Side-chain swaps in an antibody Fv against an IS200-like transposase

The target is an IS200-like transposase from Pseudomonadota: MARLPRIVIPGHPHHITQRGNRRSRVFFDEGDYVLYVDLLSEAALKFGTEIWSYCLMPNHVHLIAVPSDKNGLRETFADAAILAISMHT

The starting Fv, with VH and VL each numbered sequentially: VH: QVQLQESGPGLVAPSQSLSITCTVSGFSLTFYSVNWVRQPPGKGLEWLGMILSIDLTLYNSALKSRLSISKDNSKSQVFLKMNSLHTDDTARYYCARSRLGSMDYWGQGTTLTVSS VL: DIVLTQSPASLSASVGETVTITCRASGNVGYSLAWYQQKQGKSPQLLVYYVENLADGVPSRFSGSGSGTQYSLKINSLQPDDFGSYYCQHRRSLLATFGGGTKLEIK

Here is the predicted structure of the unmutated complex.
């Protein structure tokens, strides 16, 4: 569900987007935002990714993230994206 | 090890402002959000607000007009400011690390007394 | 606002007994429910998150359960160290709302 850049340059900021299926809501209340940030922060710590900014909207997310290696974005967002989607099903 | 420690003025007059600092160690504020919670003497816990790892702030809606939460990631410090204090604001004030939507590590708390 | 009502407000029990503390929500809080223990004069400590997951270092004699609006904390084989207050907490409409607490006294 996360849309990752095609070219990943470790140590540099990258724009990440995540969207709900059929523009459905990803977040229903502020508790969902906190849960998402907590899950993503744990994954980011695990895989050496920095999150510089968030824009959290009811149906999508924009992020600026800085990976420490070429696979860091994929690994970080695979965990968080799955959990965030499952919160609504 | 993960630690949080609150420091504040102890005693403040009504109508003045409160400023409490939470100093953290053993984790980075760029990865963990921090909550503020208070407890009046002999009473329960009241969530005041939080600052997310990404610098967004959320507030208890009943108190939002009087609260300001900020942080300095490089100093490992989170700040709580509260204006227009009344005696009902007398409480022990805690900071607590957020993890998985819950508060997994808490400071010892600092007591604020609002009195003439 | 989703209000949490804990019951009982206080209870006394003997070492070795099993007790259950309940938390009723005025609306659906789903998995957004945690439990905290606060011993007299100490800071709260996380016991359970996401309804049923034990925090690190919490003994298996503690267990959480529930769904929707009805949640419980069960303490099997009470120990003297379990004395204190217990709070439930949710993160729905008001971002971390606590219940009123349950004071557990050991006979």
């Amino acid at each position: 569900m996360a849309r990752l850049p095609r070219i990943v340059i470790p140590g540099h900021p990258h724009h990440i987007t995540q969207r709900g299926n059929r523009r459905s809501r990803v977040f229903f209340d502020e508790g969902d935002y906190v849960l998402y940030v907590d899950l993503l922060s744990e994954a980011a710590l695990k895989f050496g990714t920095e999150i510089w900014s968030y824009c959290l909207m009811p149906n999508h997310v924009h992020l600026i993230a800085v990976p420490s290696d070429k696979n860091g974005l994929r690994e970080t967002f695979a965990d968080a994206a799955i959990l965030a989607i499952s919160m609504h099903t | 090890q993960v630690q949080l420690q609150e420091s504040g003025p102890g005693l403040v007059a009504p109508s003045q402002s409160l400023s409490i600092t939470c100093t953290v160690s053993g984790f980075s504020l760029t990865f963990y959000s921090v909550n503020w919670v208070r407890q009046p003497p002999g009473k329960g816990l009241e969530w005041l607000g939080m600052i997310l790892s990404i610098d967004l702030t959320l507030y208890n809606s009943a108190l939002k007009s009087r609260l300001s939460i900020s942080k300095d990631n490089s100093k490992s410090q989170v700040f709580l400011k509260m204006n227009s204090l009344h005696t009902d604001d007398t409480a022990r004030y805690y900071c607590a690390r957020s993890r998985l939507g819950s508060m997994d590590y808490w400071g010892q708390g600092t007591t604020l007394t609002v009195s003439s | 606002d989703i209000v949490l009502t804990q019951s009982p407000a206080s209870l006394s029990a003997s070492v070795g007994e099993t007790v259950t503390i309940t938390c009723r929500a005025s609306g659906n809080v789903g998995y957004s429910l945690a439990w905290y223990q606060q011993k007299q004069g100490k800071s709260p400590q996380l016991l359970v998150y996401y309804v049923e997951n034990l925090a690190d270092g919490v003994p298996s004699r503690f267990s959480g359960s529930g769904s929707g609006t009805q949640y419980s904390l069960k303490i099997n084989s009470l120990q003297p160290d379990d004395f204190g207050s217990y709070y439930c907490q949710h993160r729905r409409s008001l971002l971390a709302t606590f219940g009123g607490g349950t004071k557990l006294e050991i006979k």

All structures and outcomes are computed rather than measured, with each effect judged by comparing predicted interfaces.

1. VL S93G/L95I is expected to be a weaker binder than the starting design, which remains the incumbent. In CDR-L3, S93 only grazes target E30, and L95 has no lasting partner. The variant cannot be placed reliably on the target, and such sparse contacts do not explain why.

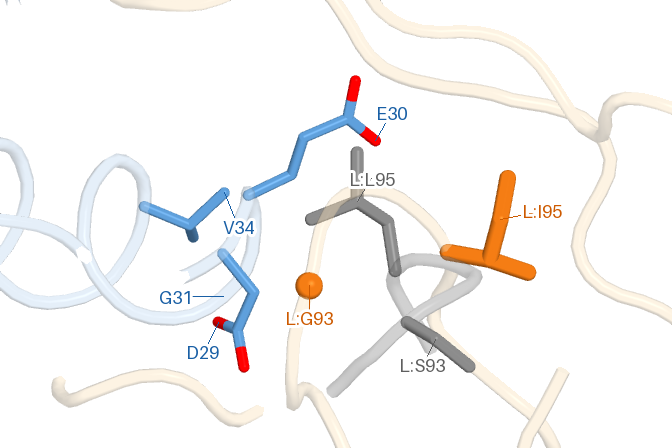
VL S93G/L95I overlaid on the earlier pose near target E30 and V34, with old side chains gray, new ones orange and target residues blue. Only one of the repeated predictions is pictured each time, with dashes for its possible hydrogen bonds; a bond that most other predictions lack is treated as absent in the text.

2. VH F31Y increases predicted affinity and becomes the incumbent. Either ring at this CDR-H1 position rests against target A44 and L45, while the backbone hydrogen-bonds to target S41. Elsewhere, VL Y31 loses contact with target M87. The added hydroxyl finds no new partner, so the contacts leave the gain unexplained.

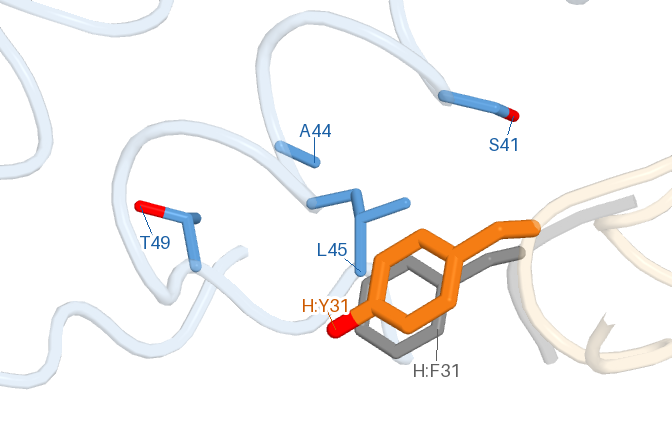
VH F31Y beside target S41, A44 and L45.

3. With VH L56T/G101H, predicted affinity decreases sharply. In the incumbent, L56 of CDR-H2 makes no steady contact, whereas G101 of CDR-H3 forms a backbone hydrogen bond to target D38. Disturbing that bond is one possible cause, but the variant's pose is uncertain and neither swap is tested alone.

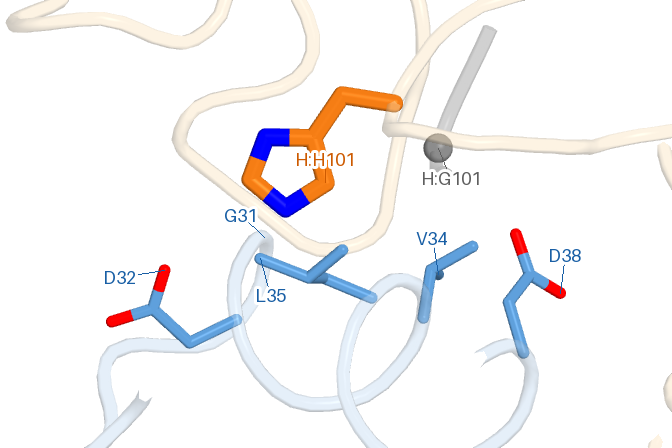
VH G101H overlaid on the earlier pose near target V34, L35 and D38.

4. VH S33A with VL Y31F is expected to be a much weaker binder. Beforehand, VH S33 brushes target V37 and D38, and VL Y31 in CDR-L1 lies against target H88. Each swap removes a hydroxyl, but without a dependable model of the new complex, it is unclear which loss matters.

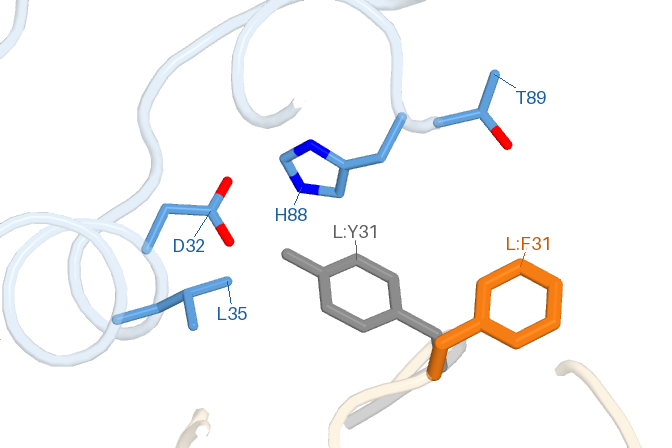
VL Y31F overlaid on the earlier pose near target L35 and H88.

5. VH I54F leaves predicted affinity about the same, so the incumbent stays. Isoleucine at this CDR-H2 position touches target V37 and Y54, while phenylalanine keeps only the latter. The larger ring may make up for the lost contact, but it brings no net benefit.

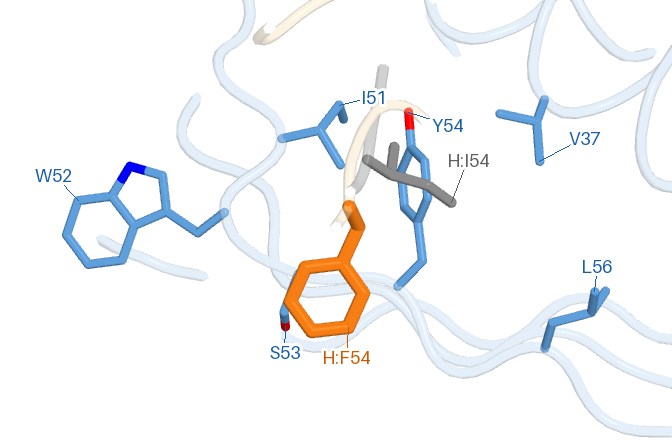
VH I54F beside target V37, I51 and Y54.

6. VH S53D/I54F causes a large decrease in predicted affinity, and no reliable pose emerges. In the incumbent, VH S53 hydrogen-bonds to target S41. Because I54F alone is neutral, suspicion falls on S53D, by itself or in combination. A carboxylate is costly to strip of water and may be poorly suited to the nonpolar surface around target V37.

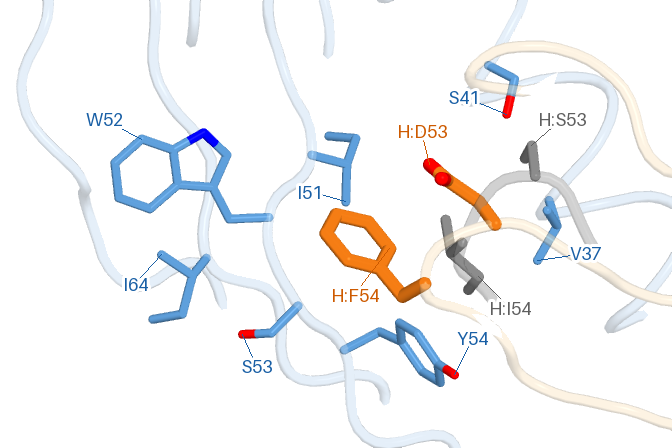
VH S53D/I54F overlaid on the earlier pose near target V37, S41 and Y54.

7. Predicted affinity falls steeply for VH Y31N/R99L. The swaps remove both the ring that covers target A44 and L45 and the CDR-H3 charge that forms a salt bridge with target E42. Either loss could be costly, and the variant's placement is too uncertain to separate them.

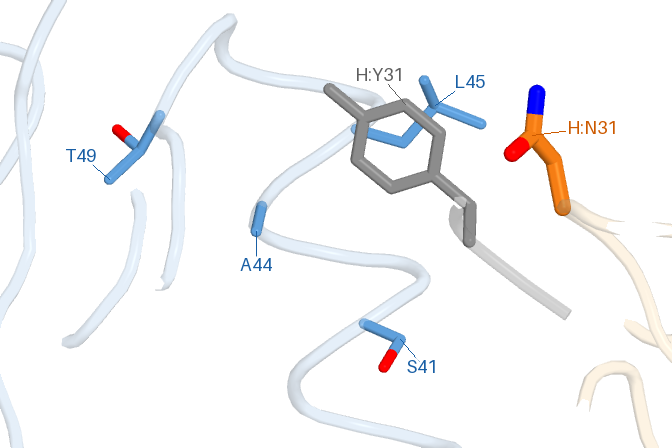
VH Y31N beside target S41, A44 and L45.

8. Combining VH L56Y with VL L94F gives a much weaker predicted binder. VH L56 has no stable partner in the incumbent, while VL L94 leans on target E30. Two larger rings might be hard to accommodate, but no trustworthy pose is available to show a clash at either site.

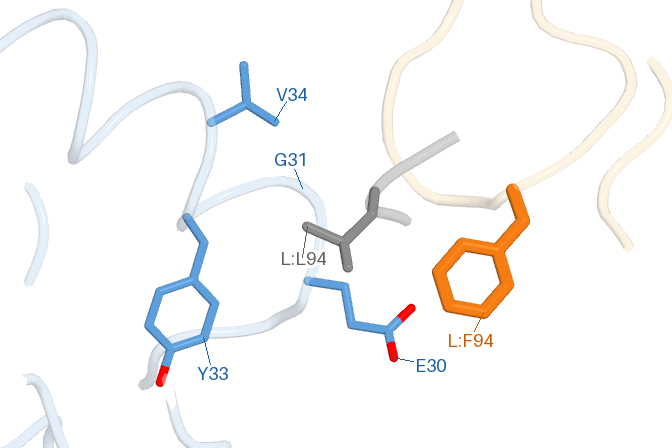
VL L94F overlaid on the earlier pose near target E30 and V34.

9. VH S33Y with VL Y50R also greatly decreases predicted affinity, leaving the binding geometry unresolved. The small VH S33 sits close to target V37 and D38, where tyrosine may crowd the helix. In CDR-L2, arginine replaces a ring that rests on target L35, putting a charge beside a hydrophobic residue. Either could account for the drop.

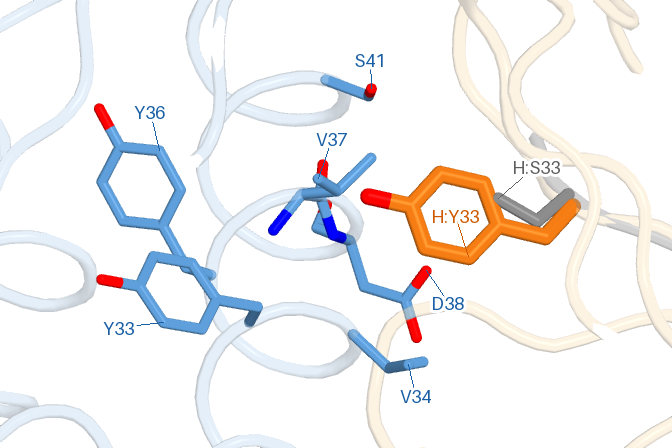
VH S33Y overlaid on the earlier pose near target V34, V37 and D38.

10. VH Y31F with VL L94I is expected to be a weaker binder. The incumbent uses VH Y31 against target S41, A44 and L45, and VL L94 against target E30, but the new contacts cannot be assigned with confidence. Undoing the favorable swap of variant 2 is a plausible cause, so this says little about VL L94I itself.

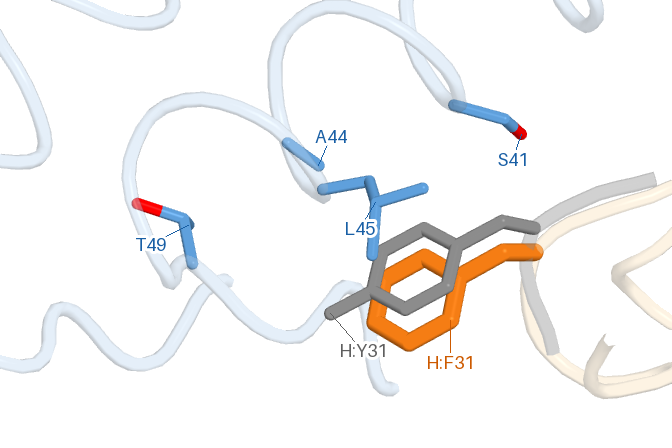
VH Y31F beside target S41, A44 and L45.

11. VH Y32L/S53F increases predicted affinity, and both swaps are carried forward. VH L32 settles against target L45, where the tyrosine only skimmed target E42. VH F53 trades serine's hydrogen bond to target S41 for packing against target V37, L40, S41 and I51. VH T30, Y31 and L100 also gain contacts with target E50, G48 and E42, respectively. Meanwhile, VH M50 leaves target V34, and VH S98 and L100 lose hydrogen bonds to target D38. Burying more nonpolar surface probably outweighs these losses, though the credit belongs to the pair.

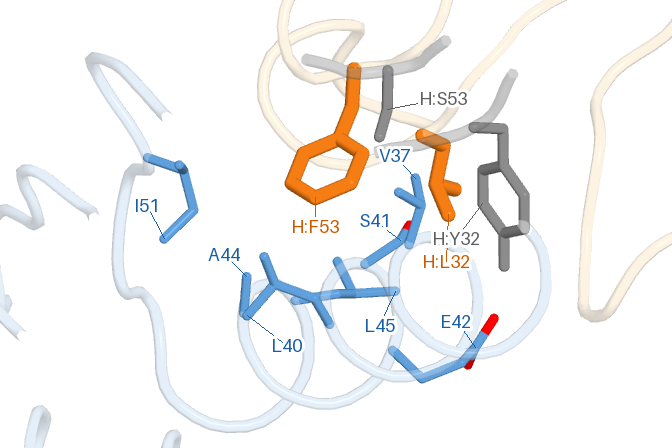
VH Y32L/S53F among target V37, L40, S41, L45 and I51.

12. Predicted affinity decreases with VH L32R. Arginine gives up the contact with target L45 for a salt bridge to target E42. The surrounding changes of variant 11 also reverse: the contact with target V34 and the bonds to D38 return, while the added packing on E50, G48 and E42 disappears. Nonpolar contact appears to serve this position better than an extra charge pair.

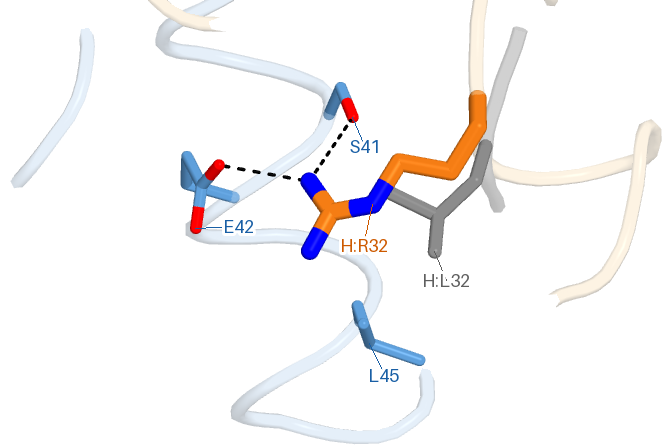
VH L32R beside target S41, E42 and L45.

13. VH D55G is expected to be a stronger binder and takes over as the incumbent. The CDR-H2 aspartate has no consistent partner, and glycine only just reaches target Y54, so direct contact explains little. Glycine may let the loop turn more easily, or removing a negative charge may help near a target surface rich in acidic residues.

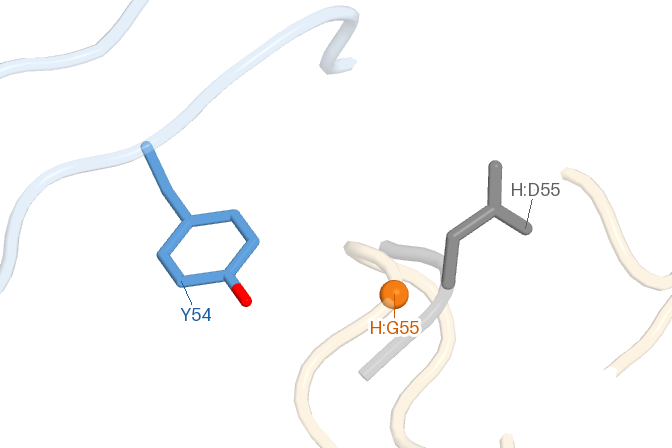
VH D55G beside target Y54.

14. VL L94I/L95P raises predicted affinity, and the pair is kept. VL I94 retains the contact with target E30 and adds target V34, while position 95 still has no steady partner. VL R91 gains packing on target V34, and target D38 gains packing from VH L100 and a backbone hydrogen bond from VH G101. Target E42 loses packing from VH R99 and a backbone bond from VH L100. Proline may shape CDR-L3 favorably, but its share is not isolated. L94I also appears in variant 10, showing why a swap should not be dismissed on one paired result.

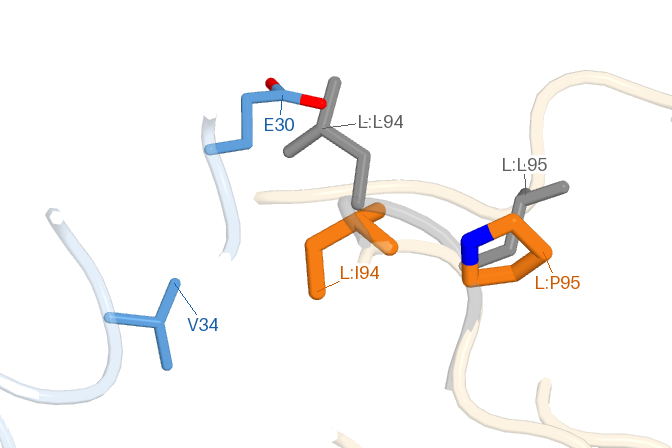
VL L94I/L95P near target E30 and V34.

15. For VH G101Y with VL I94Y, predicted affinity is essentially unchanged, and the incumbent stands. VH Y101 exchanges the backbone bond to target D38 for contact with target L35. VL Y94 keeps target V34 but shifts from E30 to G31. VH L58 and L100 pick up target E30 and L39, respectively, while VL R91 leaves target V34. Both sites can evidently hold a ring in this setting, with gains and losses seeming to cancel.

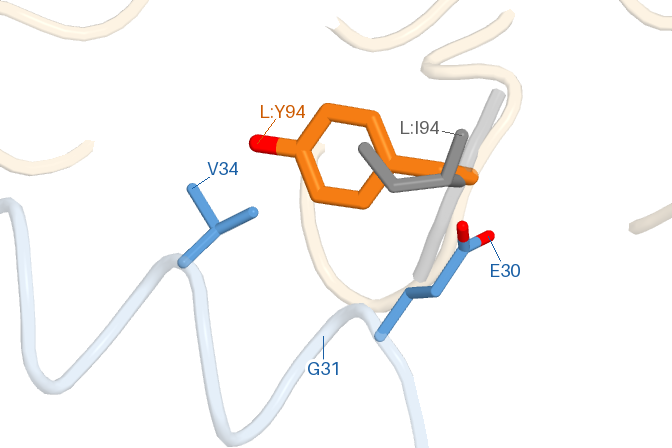
VL I94Y beside target E30, G31 and V34.

The best design is variant 14, which carries VH F31Y/Y32L/S53F/D55G and VL L94I/L95P. Its interface is modelled with confidence, and it is expected to be a much stronger binder than the starting Fv.

Its sequence is: VH: QVQLQESGPGLVAPSQSLSITCTVSGFSLTYLSVNWVRQPPGKGLEWLGMILFIGLTLYNSALKSRLSISKDNSKSQVFLKMNSLHTDDTARYYCARSRLGSMDYWGQGTTLTVSS VL: DIVLTQSPASLSASVGETVTITCRASGNVGYSLAWYQQKQGKSPQLLVYYVENLADGVPSRFSGSGSGTQYSLKINSLQPDDFGSYYCQHRRSIPATFGGGTKLEIK

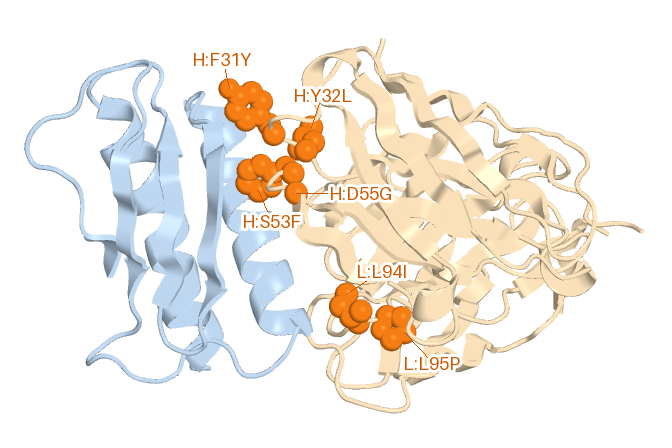
The whole final complex, with the target pale blue, the Fv pale orange and side chains that differ from the start as orange spheres.

For this target, the predictions favor nonpolar coverage of the helix face from V34 to L45 and the neighboring strand residues I51 and Y54. That means tyrosine at VH 31 and leucine at VH 32 over target L45, phenylalanine at VH 53 against target V37, L40 and I51, and a hydrophobic side chain at VH 54. VH L52, VH L58 and VL I94 cover target V34. Glycine at VH 55 is favored despite making little contact, as is proline at VL 95 when paired with I94.

Around this patch, the favored design meets the target's acidic residues with arginines: VH R99 with E42, VL R91 with D38, and VL R92 with D29 and D32. The backbone of VH G101 adds a hydrogen bond to target D38.

The predictions argue against charge within the nonpolar patch, namely arginine at VH 32 and probably aspartate at VH 53. They also suggest caution in replacing VH S33, VH R99, VL Y31 or VL Y50, although that evidence comes only from paired swaps.